# Side-chain replacements in a minibinder for the Rus resolvase

Our target was the Rus Holliday junction resolvase: MTNLRITTAQARKAGLGPRFGVKTKSGKRTTNPDPVPKVPAHLVEGQGFAPMNNELLWCEVLITPPTVNHYWIRGKNKTNRLSKRAIHFIDVMKRFIEPAGYLGRVRVRIEYAPPDAKVRDIDNIVKPCFDALSKAGLILDDSQVDELTVKRLPVFKGGKLVIQVEKLKV

We started from this 85-residue minibinder: SEPDYMAIKDMIPYAYRLIRDAKQAHARGDYDRMNRLIEEIVETIENIYRLIETEPLTPIQRWRLRRLARQLTAQFEELLEEVSQ

This is the structural model for those sequences.
């Protein structure tokens, strides 16, 4: 279960109006959808490997991940499909993530350098990152994640995403 | 080519999901489903190896896919040992 849908605080915020909703003019300028990057997926720079010991993945990719709110779009027949931005993101990340098919429990650490100083919720990129891990086949299901750390890094032009995945003992 | 490499690489997560599903079917005693899944895993692995050797891949791409295919096969062999107990 993701808690990205609605928190109690976000529900109460809606009742408080603009002073709680967004400090920026997000309804006008910071609202998604996430634009599809002009750089083709196969040219996005990055690196990834399986470090020693209990680590399944360390990767660093020069990309701004999409946000969860616009990751899936409603298709006809009430089905959800990936947005074009999400498809681009997955195609990029698959180049740096090996399909290990790990079935055990994992810890995920995400570090994200936003592309600019706009106000953003730190957790908006978590679900897309989990999806990339499962679509690439490193793990098979988001439910394998028992521990999550998300850290905002200083601004990096174009964005930068670091993902580390470790096996949890027992 | 890069598209050929990625197409084969994308078969590997599918095969791992079949292995997981077969383990789950075994755990609940659904042996008919387990056996059907095992047959599909065999076919998938055979197709992966065939494509690795026939598609226009660079030597590096072929080496990477062979390594991934060997890892997949090893996990499938672990499944077979588990269900034969």
């Amino acid at each position: 279960m993701t808690n990205l849908r609605i928190t109690t605080a976000q529900a109460r915020k809606a009742g408080l109006g603009p002073r709680f909703g967004v400090k920026t003019k997000s309804g006008k300028r910071t609202t998604n959808p996430d634009p599809v990057p002009k750089v083709p997926a196969h040219l996005v720079e990055g690196q990834g490997f399986a470090p020693m010991n209990n680590e399944l993945l360390w990767c660093e990719v020069l990309i701004t991940p999409p946000t969860v709110n616009h990751y899936w779009i409603r298709g006809k027949n009430k089905t959800n499909r990936l947005s074009k931005r999400a498809i681009h993101f997955i195609d990029v990340m698959k180049r740096f993530i090996e399909p290990a098919g790990y079935l055990g429990r994992v810890r995920v650490r995400i570090e994200y350098a936003p592309p600019d100083a706009k106000v953003r919720d730190i957790d908006n990129i978590v679900k897309p990152c989990f999806d990339a891990l499962s679509k690439a086949g490193l793990i098979l299901d988001d439910s394998q994640v028992d521990e999550l750390t998300v850290k905002r890094l200083p601004v990096f032009k174009g964005g930068k995403l670091v993902i580390q995945v470790e096996k949890l003992k027992v | 080519s890069e598209p050929d490499y990625m197409a084969i690489k994308d078969m590997i997560p599918y095969a791992y999901r079949l292995i997981r599903d077969a383990k789950q079917a075994h755990a609940r005693g659904d042996y008919d489903r387990m056996n059907r899944l095992i047959e599909e895993i065999v076919e998938t692995i055979e197709n992966i190896y065939r494509l690795i050797e026939t598609e226009p891949l660079t030597p590096i791409q072929r080496w990477r896919l062979r390594r991934l295919a060997r890892q997949l096969t090893a996990q499938f062999e672990e499944l077979l040992e588990e269900v034969s107990q």

Let's begin with the site. Binder helix 1 lay across two largely loop-like stretches of the target, K94 to L103 and S134 to L140, while helix 3 met target E98 and P99. All the structures and binding effects I'll describe were predicted by computer, and none was measured. Each mutant was made from the best design so far and compared with it.

## Y16R

Here Y16R lowered predicted binding sharply. On binder helix 1, the tyrosine had rested against target A100, G101 and L140. With arginine, the binder could not be placed reliably. A flexible, charged side chain was probably a poor substitute for a flat ring on that nonpolar patch.

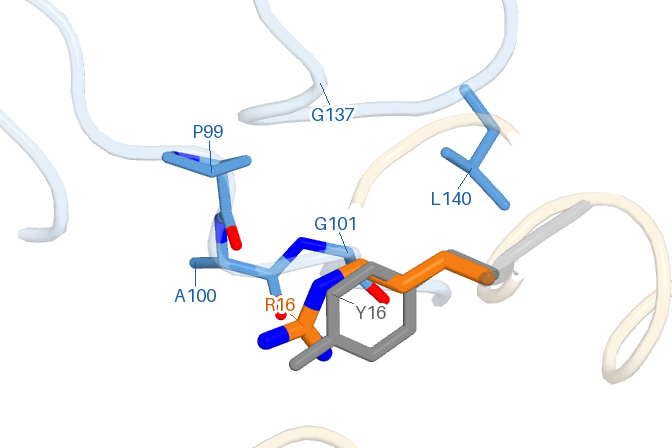
Y16R laid onto the earlier design's pose, with the old side chain gray, the new one orange, and target P99, A100, G101, G137 and L140 blue. Here and below, any dashes link polar atoms that lie close in one sampled model; the text goes by what most predictions agree on, which may be fewer bonds.

## I12S

Basically, I12S pushed predicted binding downward. Both side chains touched target P99 from helix 1, but small, polar serine presumably covered the proline ring less well. The binder shifted, and its K9 gained a hydrogen bond to the backbone of target I97, which did not make up the difference.

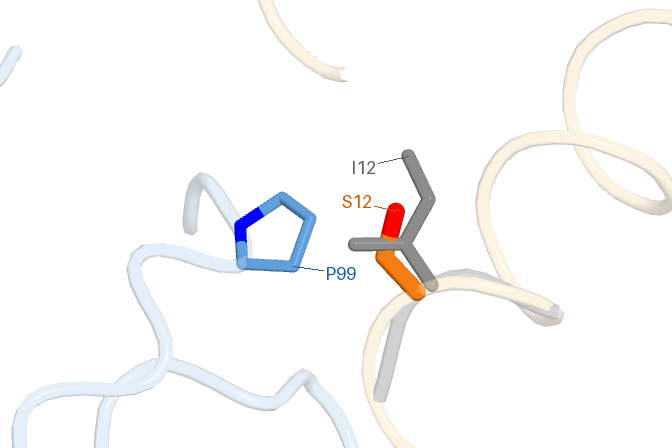
I12S beside target P99.

## Q75Y

In our computational screen, Q75Y was predicted to weaken binding. On helix 3, glutamine had only grazed target A100, G101 and L103. Tyrosine settled against L103, but the binder moved, and its R20 and K23 lost touch with that leucine. The new contact may have cost more than it offered.

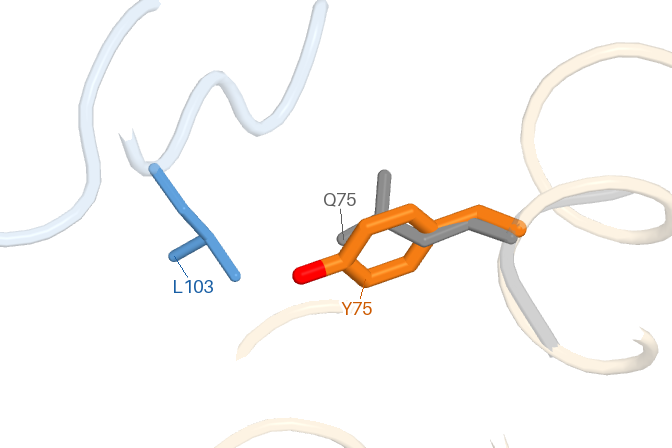
Q75Y near target L103, with the old binder laid onto the new pose.

## R66K

Predicted binding under R66K was roughly preserved. Neither side chain at this helix 3 position engaged the target consistently, which may explain the tolerance, although the binder shifted and its D10 lost packing against target K94. The replacement was not kept.

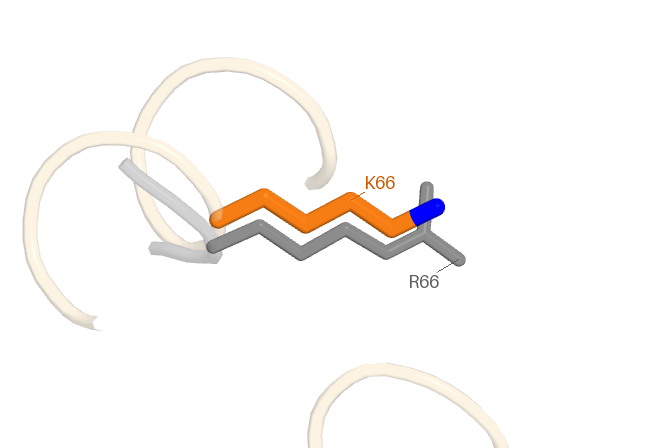
R66K, with no target residue close enough to draw.

## Y16I

Here Y16I cut modelled binding severely. Where tyrosine had covered target A100, G101 and L140, isoleucine left the binder's position uncertain. Being hydrophobic was apparently not enough, perhaps because a short, branched side chain lacked the ring's reach.

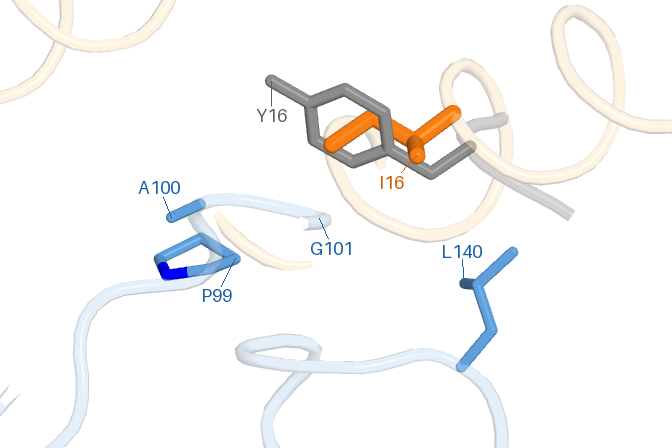
Y16I with target P99, A100, G101 and L140.

## L68K

Basically, L68K sent expected binding steeply downward. Leucine on helix 3 had leaned on target E98 and P99, and the lysine mutant gave no trustworthy arrangement. You might expect lysine to welcome a nearby glutamate, but the result suggested that nonpolar contact mattered more here.

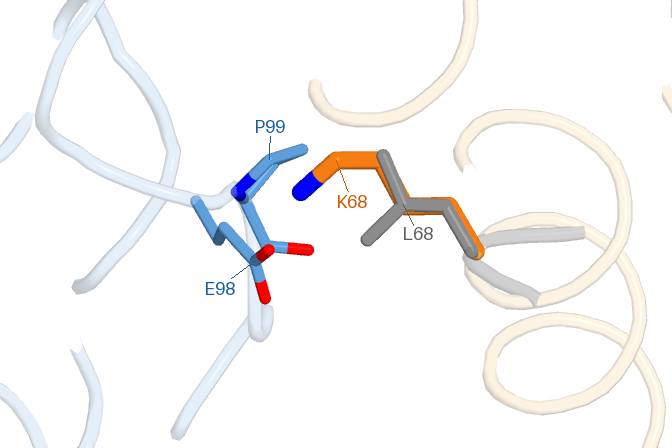
L68K laid onto the earlier design's pose, beside target E98 and P99.

## K9T

K9T was predicted to weaken binding in our screen. From helix 1, lysine had hydrogen-bonded to the backbone of target K94 and lain against P99. Threonine, probably too short, lost that bond and only brushed the proline. As the binder moved, its D10 and R20 also lost packing against target K94 and L103, respectively.

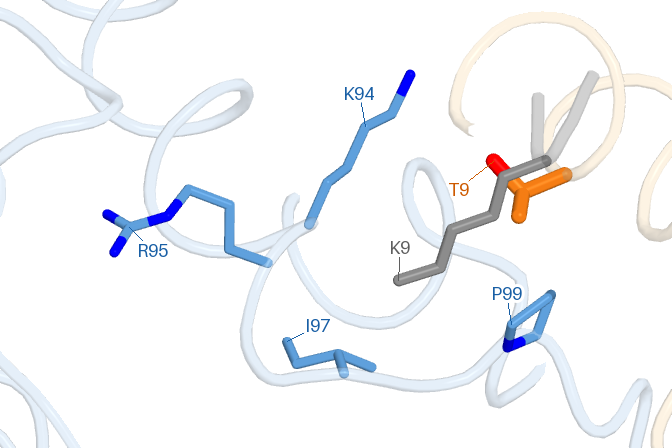
K9T with target K94, R95, I97 and P99.

## R67W

Modelled binding under R67W was impaired. Arginine on helix 3 had formed a salt bridge with target E98, whereas tryptophan found no lasting partner in the shifted complex. Losing the charge pair was the likely cost.

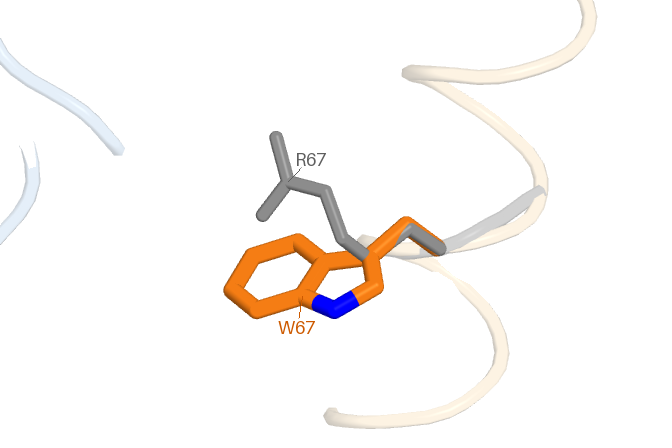
R67W, with the old binder laid onto the new pose and no target residue near enough to draw.

## K9V

Here K9V lowered predicted binding. Valine kept the contact with target P99 but could not hydrogen-bond to the K94 backbone, and in the altered pose binder D10 again lost packing against K94. Touching the proline, it seemed, was only part of the binder lysine's job.

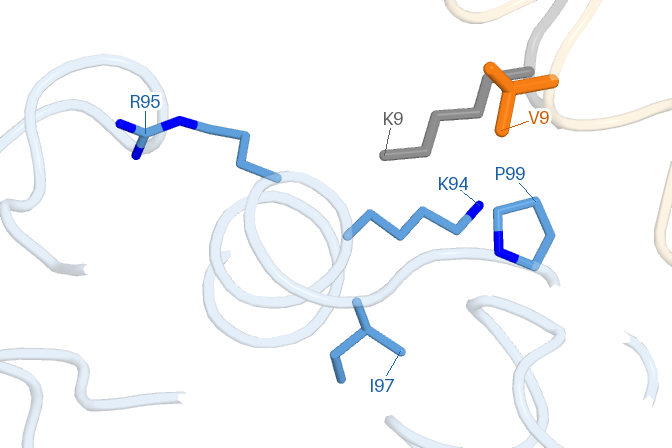
K9V with target K94, R95, I97 and P99.

## Y16L

Basically, Y16L drove computed binding far downward. Leucine produced no dependable model of the complex, so we could not say what became of the contacts with target A100, G101 and L140. Alongside arginine and isoleucine, it pointed to a need for tyrosine's ring, its hydroxyl, or both.

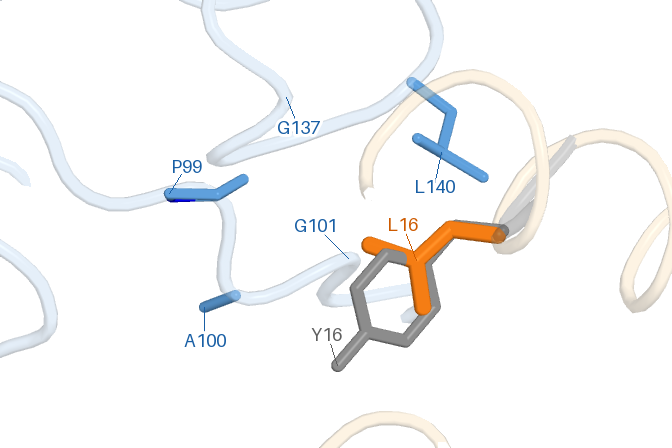
Y16L laid onto the earlier design's pose, with target P99, A100, G101, G137 and L140.

## K9E

Our screen predicted that K9E would weaken binding greatly, and the binder's placement became unclear. Glutamate could not donate lysine's hydrogen bond to the target K94 backbone. Its negative charge may also have been repelled by backbone oxygens, which would explain a larger loss than with threonine or valine. The starting design remained the best design so far.

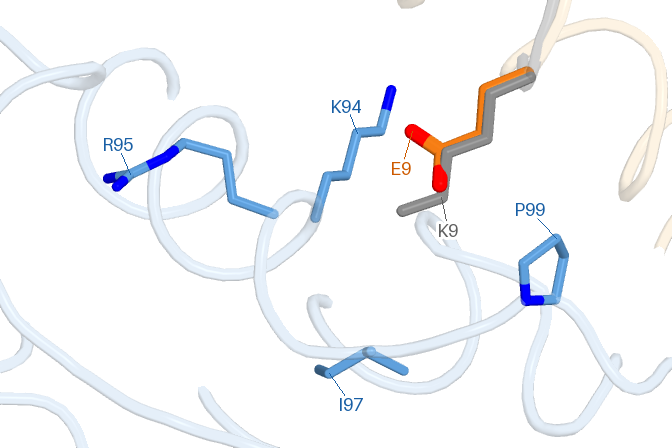
K9E laid onto the earlier design's pose, with target K94, R95, I97 and P99.

## R17Y

Predicted binding under R17Y was greatly improved. Arginine on helix 1 had hydrogen-bonded to the backbone of target S134 and rested against L140. Tyrosine did both and added a hydrogen bond to the L140 backbone, so a rigid ring with a polar tip seemed to suit this spot.

The binder also resettled. Its M6 met target R95, its K9 hydrogen-bonded to the backbone of target I97, and its Y16 reached target P99, any of which may have contributed. This mutant became the best design so far.

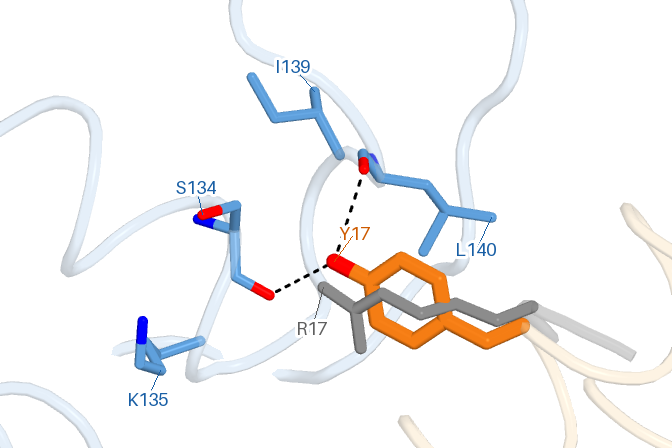
R17Y with target S134, K135, I139 and L140.

## Q75Y on the R17Y design

Here Q75Y lowered predicted binding drastically. In the design carrying R17Y, binder Q75 had a hydrogen bond to the backbone of target G101, and tyrosine left no convincing placement. The same replacement had cost less when glutamine merely skimmed the target, so perhaps there was now more to lose and less room for a ring.

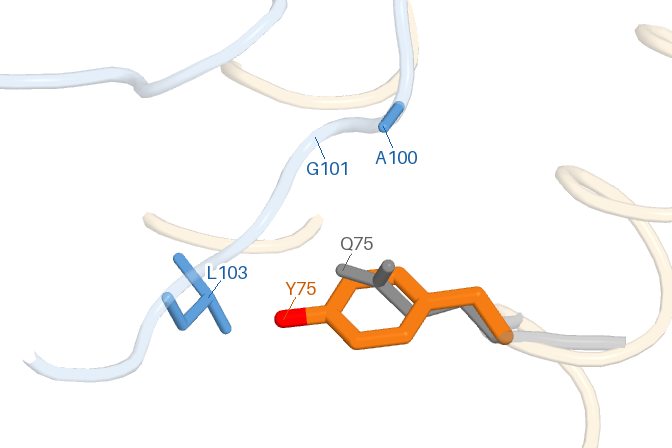
Q75Y laid onto the earlier design's pose, with target A100, G101 and L103.

## P13V

Basically, P13V pushed predicted binding upward. Both residues touched target P99, A136 and G137, so the local contacts did not explain the gain. Valine may have fitted more snugly, or steadied helix 1 by supplying the backbone hydrogen that proline lacks.

As the pose adjusted, binder M11 met target I6, while binder K9 lost its contacts with target I97 and P99. P13V was carried forward with R17Y.

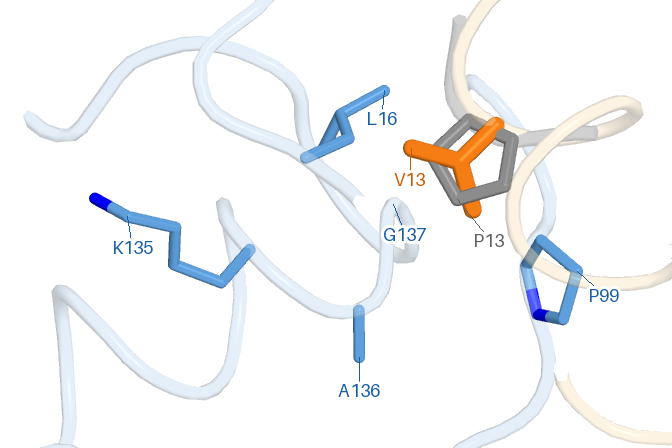
P13V with target L16, P99, K135, A136 and G137, the old binder laid onto the new pose.

## Y14K

In our screen, Y14K was predicted to leave binding about unchanged. Tyrosine on helix 1 had lain against target Q10 and A14. Lysine made no persistent contact, the binder shifted, and its M11 parted from target I6. These contacts with the target's N-terminal region apparently added little. The replacement was not kept.

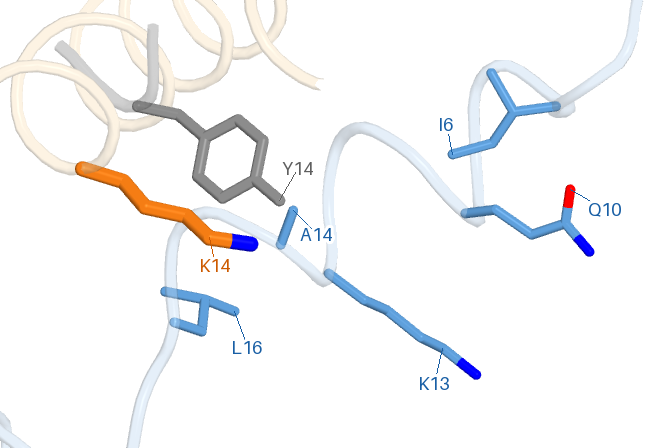
Y14K with target I6, Q10, K13, A14 and L16.

## P13V+R17Y

The best design overall carried P13V+R17Y, had a confidently modelled interface, and was predicted to bind far better than the start: SEPDYMAIKDMIVYAYYLIRDAKQAHARGDYDRMNRLIEEIVETIENIYRLIETEPLTPIQRWRLRRLARQLTAQFEELLEEVSQ

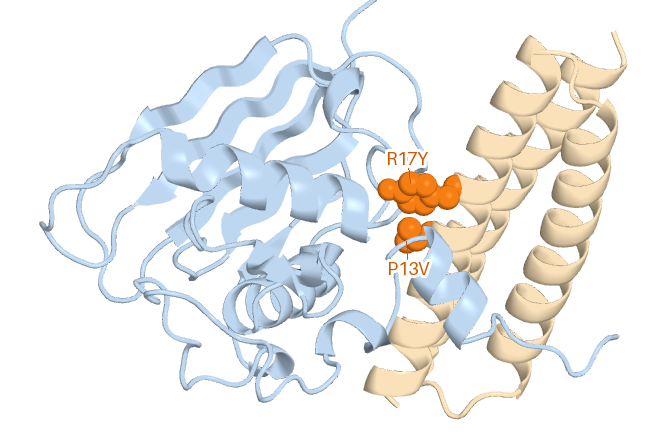
The whole complex, with the target pale blue, the binder pale orange and the P13V+R17Y side chains as orange spheres.

So what did this target want? The predictions favored a binder helix that covered target P99 and L140 with nonpolar side chains while hydrogen-bonding to the nearby backbone. On the binder, that meant tyrosines at 16 and 17, isoleucine at 12 and valine at 13, supported by leucine at 68. Around them, the predictions favored lysine at 9 for the target K94 backbone, arginine at 67 for target E98, and glutamine at 75 for the backbone of target A100 and G101.

Binder positions 14 and 66 tolerated lysine. The things to avoid, by these predictions, were aliphatic residues or arginine at 16, serine at 12, lysine at 68, short or acidic side chains at 9, and bulky aromatic rings at 67 and 75.